Interviewer: The target is a thioredoxin family protein from a Spirochaetales bacterium.
Target sequence: MESSALSEIRTWVDDNQLTLLVFTTPDCGVCNALKPKIEQLAEGHELLQVRYVDMEATPEIAGQYGVFAVPVYILSVQGREAIRFARYFGVHEIEDAVERYSSLLQDN
Starting antibody, heavy then light variable domain, each numbered sequentially from its own first residue: VH: EVQLQQSGAELVKPGASVKISCKASGYTFTDYDMNWVKQSRGKSLEWIGYIYPSDGDTNYNQRFKGKATLTVDKSSSTAYIQLNSLTSEDSAVYYCARLHFRRDLGMDYWGQGTSVTVSS VL: DIVMTQTTSSLSASLGDRVTISCRASQDISDGLNWYQQKPDGTVKLLLYYTSRLQSGVPSRFSGSGSGTDYSLTISNLEPEDIATYYCQQLIDLPKTFGGGTKLEIK

Structure prediction before any mutation:
């Protein structure tokens, strides 16, 4: 069912240095408002890869990540979850985390 | 029918505390965050914070940390805000309002408001 | 904090009029804006979310528009029950701030 989709996501997290996995629904206003901000952030950080999970379409993937709300943003560094944003956060917190980890990964 | 019924008006002295209740009915209490909003004397609305009833997790606007404490009683489907060390600046109407955390369509149902008056 | 400004604090209009209420954000909020109606008795309800999406049960004479920093709520064909104060709220950063409100009165 969604085990191959979950496997694809896990492989993608493992294969990239900096990943942002985003849990959304189509009707979520905050999710939709943040999407262009996240896409702009990804344009400014070449290591950052972003993937969206629609919780209405694939609720089992959200369950495997322990995600109960939208939006949720999971930032992974070198295949390991570094920080997760859920329930109480602002767009600045995501931007700051991406900037910090992107700098660390690119730094000499 | 979704209802949020708040406790009645409070007249209190400076330095006291007050606890306002918000009893929910007509929906699954643990499926929604309960938000609290302050409105001073015909002024704008200020978001105070929310509580997630399932585990009691809270988040506060920094302006209200130390002033407000949010709690819930899941068995009675009731949310509470306690306001401490009251001053005249705390005189306001306080609203509870629910938010569906999976849809995030905004605060779709509000309580009727509870007036708090801090007398000098 | 993102500051939400409703420069018109009070607005008078006649029944049947088309009324527009403005809201400006101190930075780009990417359509992350809700509108609330507060009736004179204090009752509050959500009208619109994500700038232009109509909440269930809200009459279609209410509409929302805008982008970036500039947003508006339009009420076509004003009715007596539309006497209220209207607040915008941004959703993209904490704290989730409200505008100062625009009180709508009937001439």
């Amino acid at each position: 069912m969604e085990s191959s989709a979950l496997s694809e996501i896990r492989t993608w997290v493992d294969d990239n240095q900096l990943t942002l996995l985003v849990f959304t629904t189509p009707d979520c206003g905050v999710c939709n408002a943040l999407k262009p901000k996240i896409e702009q952030l990804a344009e400014g950080h070449e290591l950052l890869q972003v993937r969206y999970v629609d919780m209405e379409a694939t609720p089992e993937i959200a369950g495997q990540y322990g995600v109960f709300a939208v939006p949720v943003y999971i930032l992974s560094v070198q295949g390991r979850e570094a920080i997760r944003f859920a329930r109480y956060f602002g767009v600045h917190e995501i931007e700051d985390a991406v900037e910090r980890y992107s700098s660390l990964l690119q730094d000499n | 029918e979704v209802q949020l019924q708040q406790s009645g008006a409070e007249l209190v002295k400076p330095g006291a505390s007050v606890k306002i209740s918000c009893k929910a009915s007509g929906y699954t209490f643990t499926d929604y965050d309960m938000n609290w909003v302050k409105q001073s004397r015909g002024k704008s609305l200020e978001w105070i914070g929310y509580i997630y009833p399932s585990d009691g997790d809270t988040n506060y606007n920094q302006r209200f940390k130390g002033k407000a404490t949010l709690t819930v009683d899941k068995s009675s489907s009731t949310a509470y805000i306690q306001l401490n060390s009251l001053t005249s600046e705390d005189s306001a109407v306080y609203y509870c309002a629910r938010l569906h955390f999976r849809r995030d369509l905004g605060m779709d149902y509000w309580g009727q408001g509870t007036s708090v008056t801090v007398s000098s | 904090d993102i500051v939400m400004t409703q420069t018109t604090s009070s607005l008078s209009a006649s029944l049947g009029d088309r009324v527009t209420i403005s809201c400006r954000a101190s930075q780009d909020i990417s359509d992350g804006l809700n509108w609330y109606q507060q009736k004179p008795d204090g009752t509050v309800k959500l009208l619109l979310y994500y700038t232009s999406r109509l909440q269930s049960g809200v009459p279609s004479r209410f509409s929302g528009s805008g982008s970036g920093t500039d947003y508006s709520l339009t009420i076509s064909n004003l009715e007596p029950e539309d006497i209220a104060t209207y607040y915008c709220q941004q959703l993209i950063d904490l704290p989730k701030t409200f505008g100062g409100g625009t009180k709508l009165e009937i001439k």
Everything said here about structure or binding comes from computed models; none of it has been measured.

Interviewer: I only have budget for variants that improve binding. Does heavy F101L, in the third heavy loop, qualify?

Designer: It doesn't; predicted binding is flat, and the starting design stays the running best. Heavy Phe101 lies against the target's Phe68 and Ala69 and pairs backbone to backbone with Val70. Leu101 keeps Ala69 and the Val70 pairing but loses Phe68. Nearby, heavy Asp104 picks up contacts with the target's Cys28 and Gly29. Leucine is smaller but still greasy, which probably explains why so little changes.

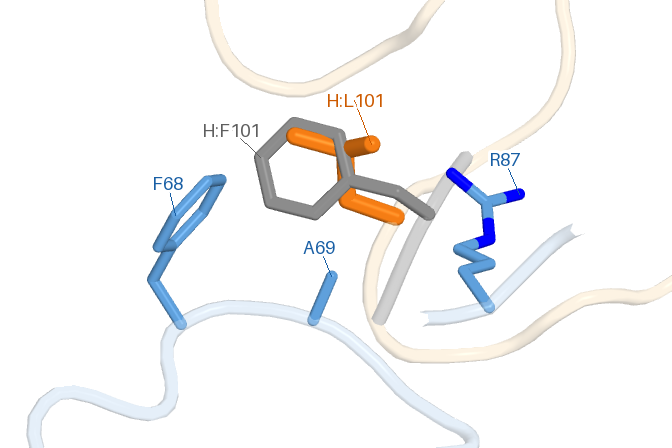
Heavy F101L near target Phe68, Ala69 and Arg87, with the old side chain in gray, the new one in orange and the target's residues in blue. Dashes in these pictures mark polar contacts in a single prediction; the text counts only contacts that most of the models share.

Interviewer: State how three light-chain mutations made together, S30T, R53K and L94M, alter the interaction between the binder and the target.

Designer: The interaction is predicted to be enhanced, so all three are carried into the running best. In the first light loop, Ser30 only touches the target's Ala33; Thr30 hydrogen-bonds to Ala33's backbone and also reaches Pro36 and Lys37. In the third, Met94 keeps Leu94's contacts with Tyr88 and Phe89 and adds a backbone pairing with Phe89. Position 53 goes the other way: Arg53 has a salt bridge with the target's Asp27, while Lys53 holds nothing steadily. Threonine's extra methyl may help at position 30, but this variant can't divide the credit.

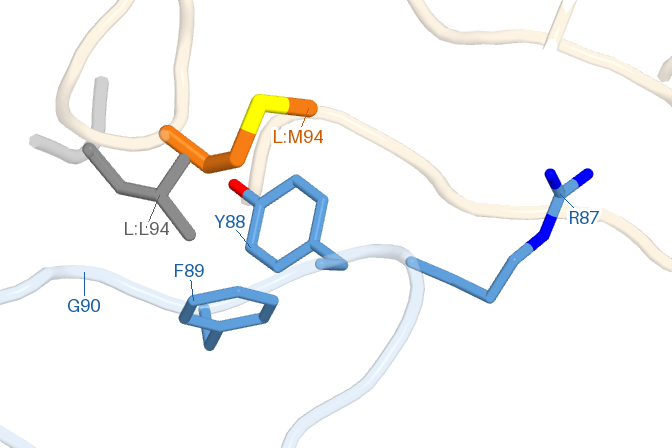
Light L94M near target Arg87, Tyr88, Phe89 and Gly90.

Interviewer: Give a verdict on heavy N59D and R103F with light P95R: tighter, looser, or same binding?

Designer: Looser, by a large predicted margin, so the running best stands. Before the change, heavy Asn59 rests on the target's Tyr88, heavy Arg103 forms a salt bridge with Asp27, and light Pro95 sits at the edge of Tyr88. Afterwards the model finds no dependable placement for the antibody, so there are no new contacts to interpret. R103F does remove a positive charge facing an acidic residue, a plausible source of harm, but the three mutations can't be separated.

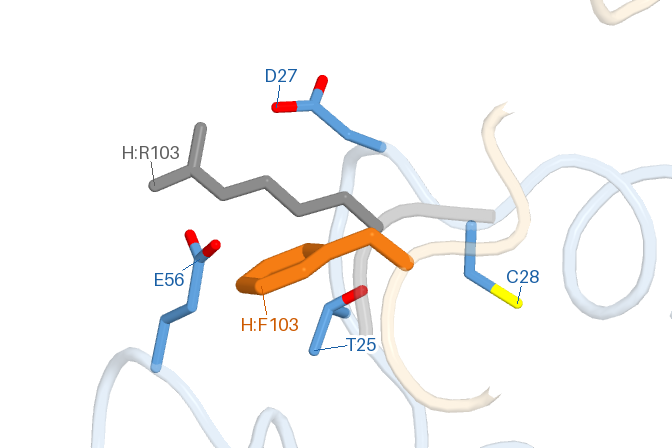
Heavy R103F near target Thr25, Asp27, Cys28 and Glu56.

Interviewer: What happens to binding of the target when the binder carries light L91F, in the third light loop?

Designer: Binding probably deteriorates, and the mutation is dropped. Leu91 makes only a light contact with the target's Val30. Phe91 lands on Ala33 instead, and the whole antibody shifts. Heavy Trp47 loses Tyr88, and heavy Tyr50 trades its hold on Arg87 for contact with Tyr88. The likely reason is size: phenylalanine seems too bulky for this spot.

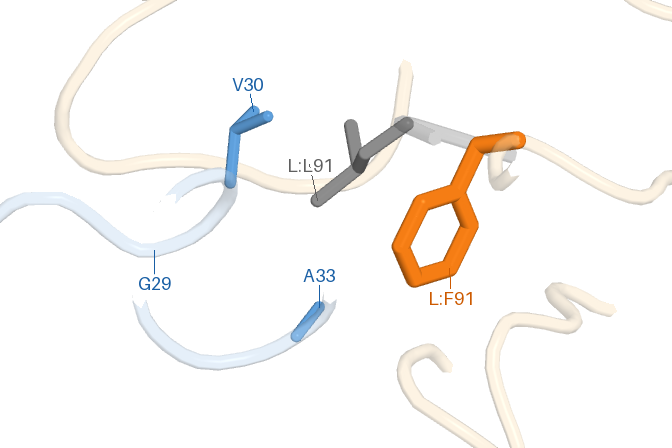
Light L91F near target Gly29, Val30 and Ala33.

Interviewer: With respect to the target, does the variant with heavy Y52I and L105V plus light D93T bind more tightly than the running best?

Designer: No; binding is predicted to be far weaker, and the running best is unchanged. Heavy Tyr52 grazes the target's Arg87, and Ile52 loses even that. Heavy Val105 stays as close to Asp27 as Leu105 was. Light Asp93 hydrogen-bonds to Gly90's backbone, whereas Thr93 bonds to Val91's. Those are modest changes for so large a drop; the contacts don't really explain it, and no single mutation can be blamed.

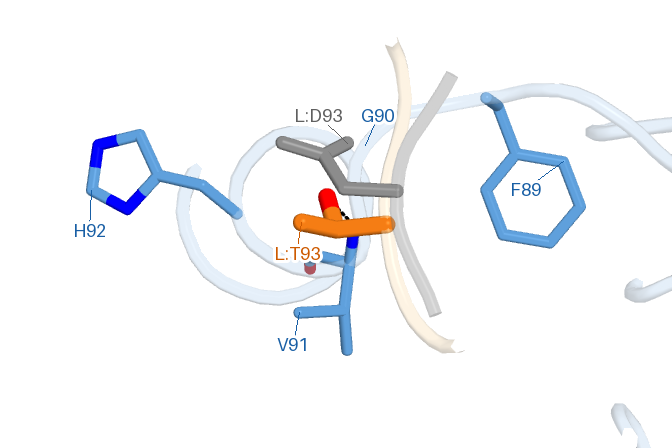
Light D93T near target Phe89, Gly90, Val91 and His92.

Interviewer: Budget again: does heavy D33H, in the first heavy loop, qualify?

Designer: It doesn't; predicted binding goes down, and Asp33 stays. Asp33 forms a salt bridge with the target's Arg87, and His33 has no steady contact. Heavy Asp55 and Asp57, in the second loop, take up salt bridges with Arg87 instead, yet the variant still ranks lower. The inference is that a negative charge at position 33 suits Arg87 in a way its neighbours don't fully replace.

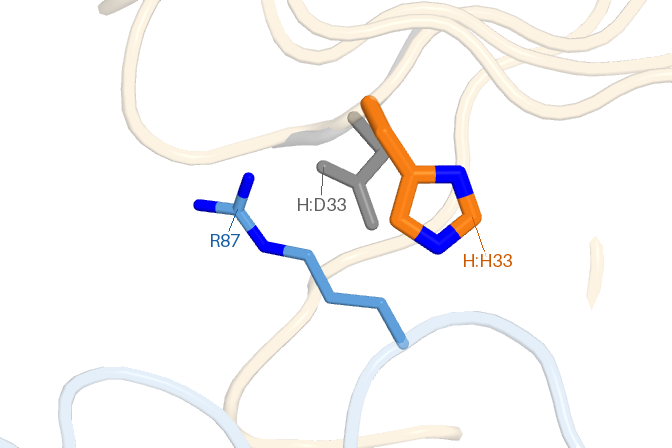
Heavy D33H near target Arg87.

Interviewer: State how the heavy Y50F substitution alters the interaction between the binder and the target.

Designer: It is enhanced, according to the prediction, and Phe50 joins the running best. Tyr50, in the second heavy loop, both hydrogen-bonds to the target's Arg87 and lies against it. Phe50 gives up the hydrogen bonds and keeps the packing. Phenylalanine is the same aromatic ring without the polar hydroxyl, so greasy contact with Arg87 appears to matter more here than those bonds.

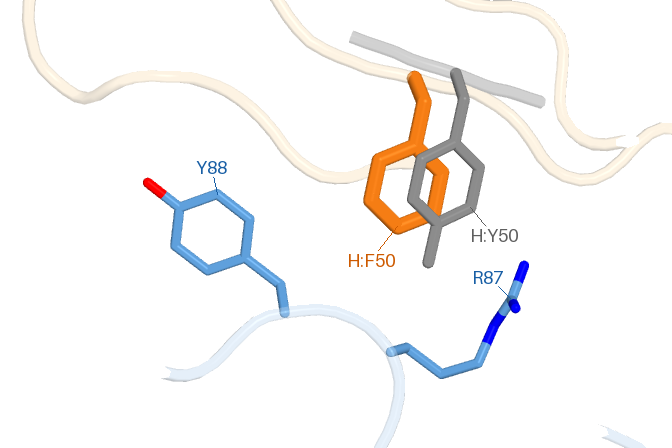
Heavy Y50F near target Arg87 and Tyr88.

Interviewer: Your verdict on heavy N59Y and R102L with light I92E: tighter, looser, or same?

Designer: Much looser, by prediction; none of the three is kept. In the running best, heavy Asn59 touches the target's Tyr88, heavy Arg102 lies along Met55 and Phe68 with its backbone bonded to Thr25, and light Ile92 packs against Leu34. With the mutations in, the model has no reliable arrangement to offer. Putting a charged glutamate beside greasy Leu34 looks unfavourable, though that is only a suspicion with two other changes present.

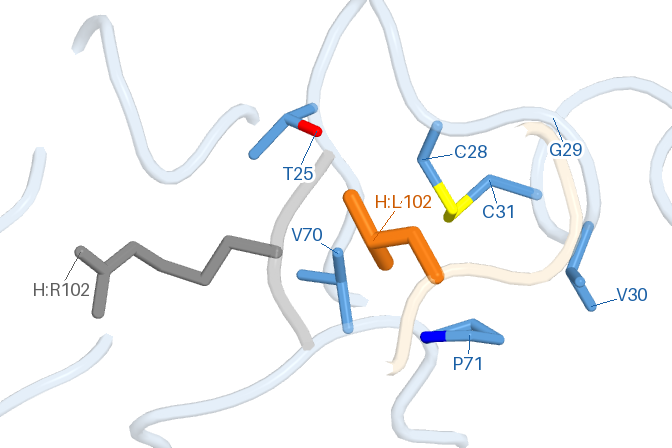
Heavy R102L, laid onto the earlier design's pose, near target Thr25, Cys28, Gly29, Val30, Cys31, Val70 and Pro71.

Interviewer: What happens to binding when the binder carries heavy Y52W with light I29W and D93Q?

Designer: Binding probably deteriorates badly, so the running best holds. There, heavy Tyr52 packs on the target's Phe68, light Ile29 sits at the fringe of Ala33, and light Asp93 contacts Gly90, Val91 and His92. The variant gives no trustworthy interface to compare. Two added tryptophans bring a lot of bulk, and D93Q removes a negative charge; either could hurt, and the prediction can't say which does.

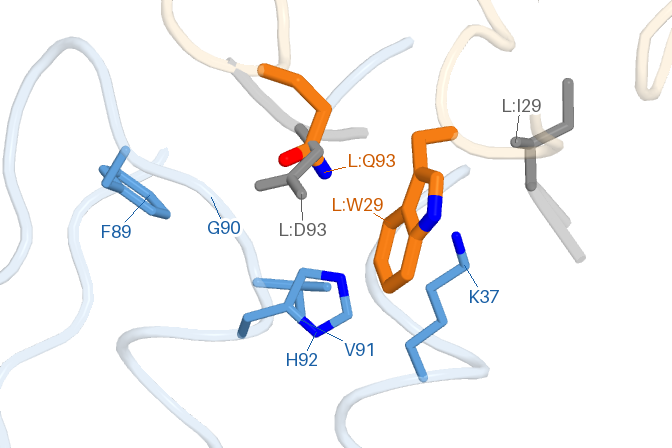
Light D93Q and I29W near target Lys37, Phe89, Gly90, Val91 and His92.

Interviewer: Does the heavy D57N variant bind the target more tightly than the running best?

Designer: No, binding is essentially unchanged by prediction, and Asp57 is retained. This second-loop residue has no steady contact with the target in the running best, and neither does Asn57. The one notable gain is elsewhere, a salt bridge from heavy Arg103 to the target's Glu56. Removing a charge that isn't engaging anything would be expected to cost little.

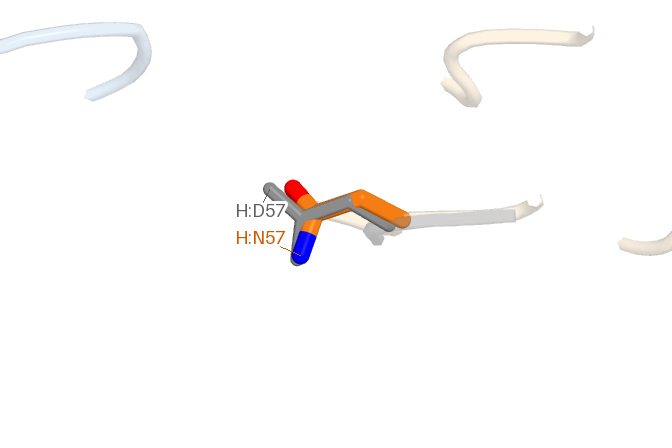
Heavy D57N, with no target residue close enough to be drawn.

Interviewer: Light L91F comes up once more, now alongside heavy Phe50. Does it qualify for the budget?

Designer: It doesn't; predicted binding goes down, this time by a lot, and Leu91 stays. Phe91 now packs on the target's Gly29 and Val30, more contact than Leu91 makes. But the heavy chain pays: Asp33 loses its salt bridge with Arg87, and Tyr52 leaves Phe68 for Arg87. Excess bulk remains the simplest inference, since a larger side chain gains local contact in both backgrounds while contacts elsewhere are lost.

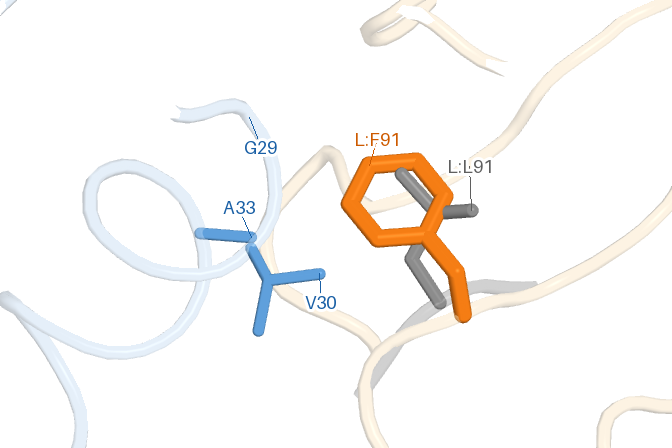
Light L91F, in the background with heavy Phe50, near target Gly29, Val30 and Ala33.

Interviewer: State how light P95A alters the interaction between the binder and the target.

Designer: It is predicted to be diminished, so Pro95 remains. Proline and alanine both sit just at the edge of the target's Tyr88, so the direct contact hardly differs. What changes is next door: light Asp93 loses its contacts with Gly90 and His92. Proline is more rigid than alanine, so it may help hold this loop in shape.

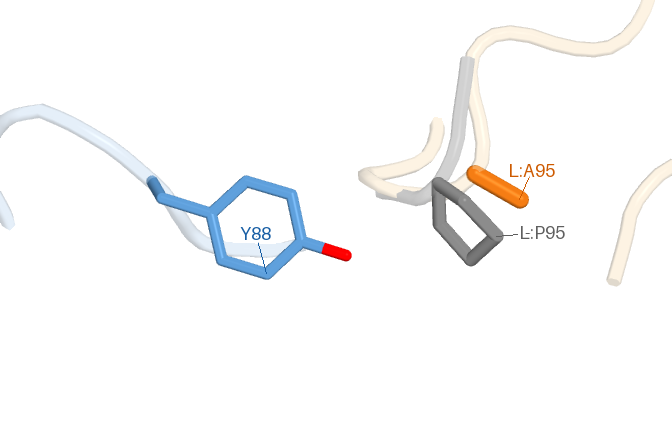
Light P95A near target Tyr88.

Interviewer: Heavy F50E and R102L with light Y50L: tighter, looser, or same binding?

Designer: Looser, and by a wide predicted margin; the running best is kept. Heavy Phe50 packs on the target's Arg87, heavy Arg102 spans Met55 and Phe68, and light Tyr50, in the second light loop, covers Asn32 and Ala33. The variant has no interface the model can stand behind. Two aromatic side chains disappear at once, which may matter, but the blame can't be assigned.

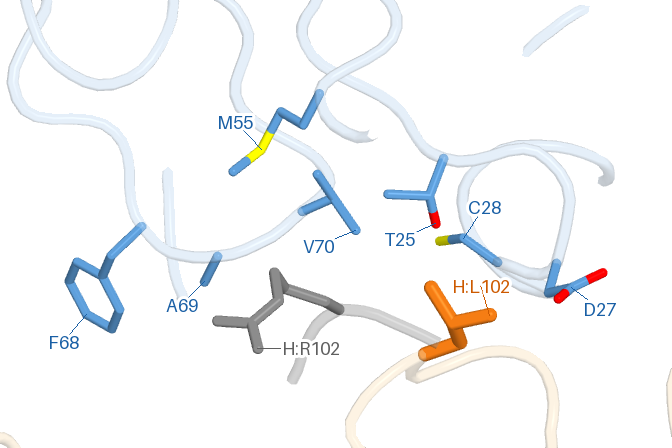
Heavy R102L, laid onto the earlier design's pose, near target Thr25, Asp27, Cys28, Met55, Phe68, Ala69 and Val70.

Interviewer: What happens to binding of the target when light Thr30 goes back to serine, T30S?

Designer: Binding probably deteriorates, so Thr30 stays. Ser30 still touches the target's Ala33 but loses the hydrogen bond to its backbone and the packing on Pro36 and Lys37. Light Asp28 gains a salt bridge with Lys37, evidently not enough to compensate. This mutation stands alone, so it supports threonine itself as useful here, probably through its extra methyl.

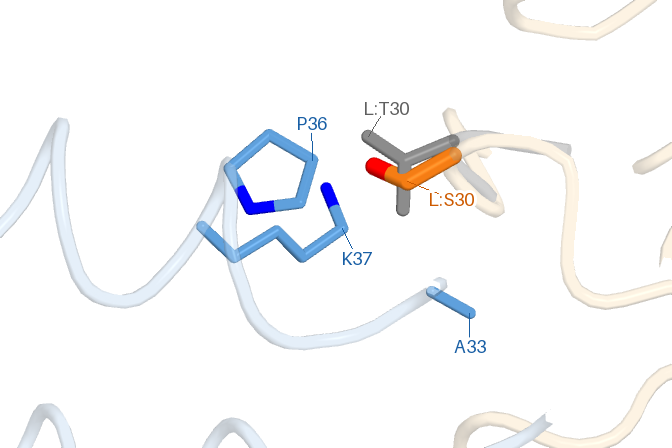
Light T30S near target Ala33, Pro36 and Lys37.

Interviewer: Does the variant with heavy F101I and R103T plus light L91R bind more tightly than the running best?

Designer: No; binding is predicted to be weaker, and nothing is carried forward. Ile101 keeps the target's Ala69 and the backbone pairing with Val70 but loses Phe68. Heavy Arg103 packs on Asp27 and pairs with Cys28's backbone; Thr103 makes only glancing contacts there. Light Arg91 packs on Val30, while neighbouring Ile92 loses Leu34. Thr103 lacks arginine's length and charge, a possible weakness, but the three effects are entangled.

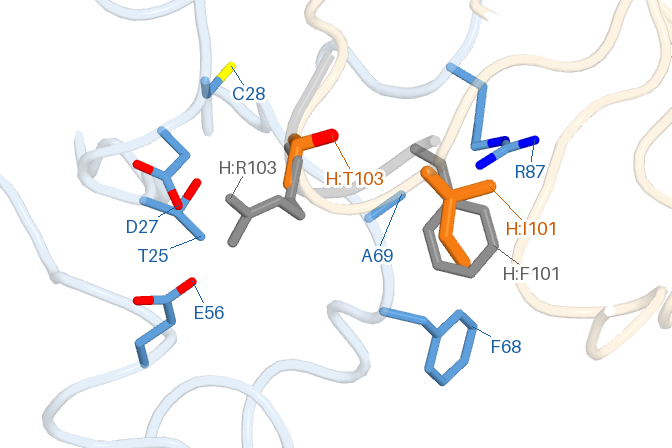
Heavy F101I and R103T near target Thr25, Asp27, Cys28, Glu56, Phe68, Ala69 and Arg87.

Interviewer: And heavy H100D, in the third heavy loop: does it earn a place in the budget?

Designer: It qualifies; predicted binding goes up, and Asp100 enters the running best. The contacts don't show why. Neither His100 nor Asp100 holds the target steadily, and the only listed change is a loss, heavy Asp104's contact with the target's Cys28. I'd leave the cause open.

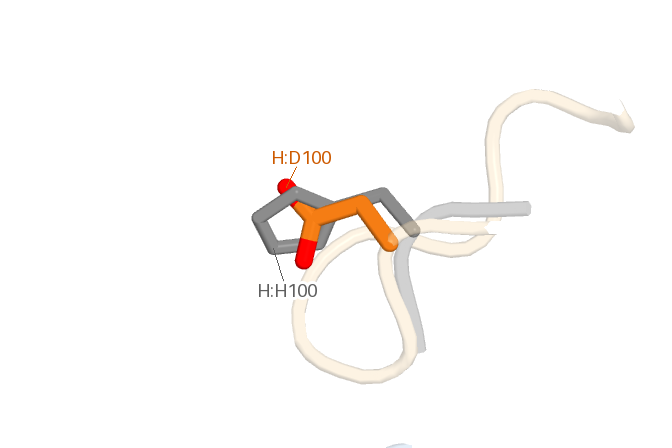
Heavy H100D, with no target residue close enough to be drawn.

Interviewer: State how heavy D33G and Y52L, together with light D93G, alter the interaction.

Designer: It is severely diminished in the prediction, and the running best stands. Asp33 has its salt bridge with the target's Arg87, Tyr52 packs on Phe68, and light Asp93 rests on Gly90. The variant yields no believable pose. Glycine has no side chain with which to replace either aspartate's contact, a likely handicap, though the share owed to each mutation is unknown.

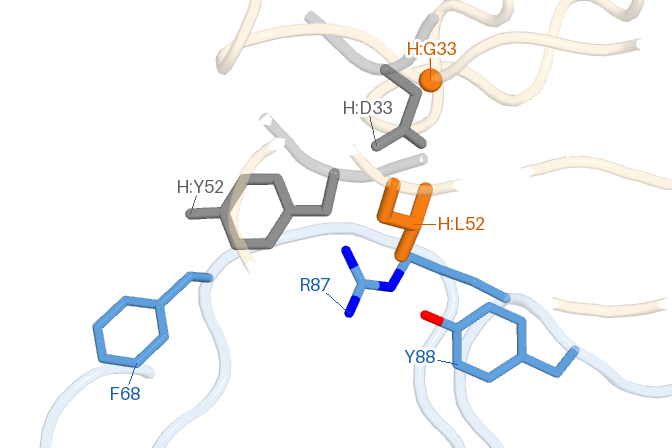
Heavy Y52L and D33G near target Phe68, Arg87 and Tyr88.

Interviewer: So which design finishes on top?

Designer: The one carrying heavy Y50F and H100D with light S30T, R53K and L94M. It is predicted to bind far better than the starting antibody.
Final design: VH: EVQLQQSGAELVKPGASVKISCKASGYTFTDYDMNWVKQSRGKSLEWIGFIYPSDGDTNYNQRFKGKATLTVDKSSSTAYIQLNSLTSEDSAVYYCARLDFRRDLGMDYWGQGTSVTVSS VL: DIVMTQTTSSLSASLGDRVTISCRASQDITDGLNWYQQKPDGTVKLLLYYTSKLQSGVPSRFSGSGSGTDYSLTISNLEPEDIATYYCQQLIDMPKTFGGGTKLEIK

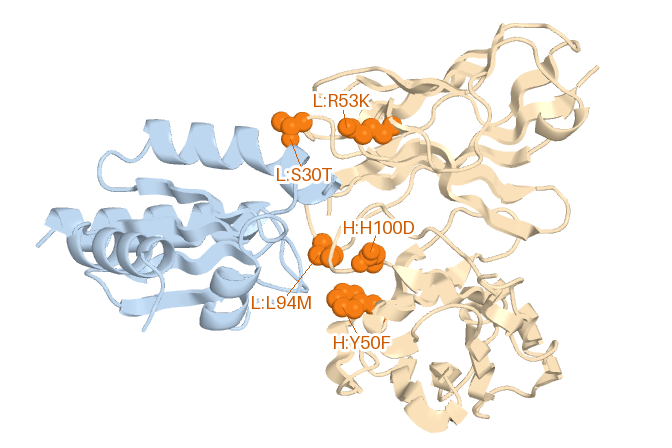
The whole final complex, target in pale blue and binder in pale orange, with side chains that differ from the start shown as orange spheres.

Interviewer: What does this target want from a binder?

Designer: The predictions favor a heavy chain that grips Arg87 and Tyr88 and a light chain that fits closely along the helix from Gly29 to Lys37. At heavy 50, they favor a flat aromatic without a hydroxyl, packed on Arg87. At heavy 33, they favor a negative charge for that same arginine; histidine alone is worse, and glycine appears only in a failed combination.

On the light chain, threonine beats serine at 30, beside Ala33, Pro36 and Lys37. Position 91 wants leucine: phenylalanine is worse in both backgrounds, and arginine fares poorly in company. Proline is preferred at 95. Ile92 offers a greasy side chain to Leu34, and glutamate there belongs to a failed trio. Met94 and Lys53 arrived with Thr30, so their own value is unproven.

Some positions are forgiving. Heavy 101 accepts leucine in place of phenylalanine, and heavy 57 takes aspartate or asparagine. Aspartate is favored over histidine at heavy 100, for reasons the contacts don't reveal.

Heavy Tyr52 and light Asp93 deserve caution: every variant replacing them is predicted to do far worse, but always with other mutations present. The same doubt covers heavy Arg102 and Arg103. So avoid extra bulk at light 91, avoid losing the charge at heavy 33, and be wary of changing several contact residues at once.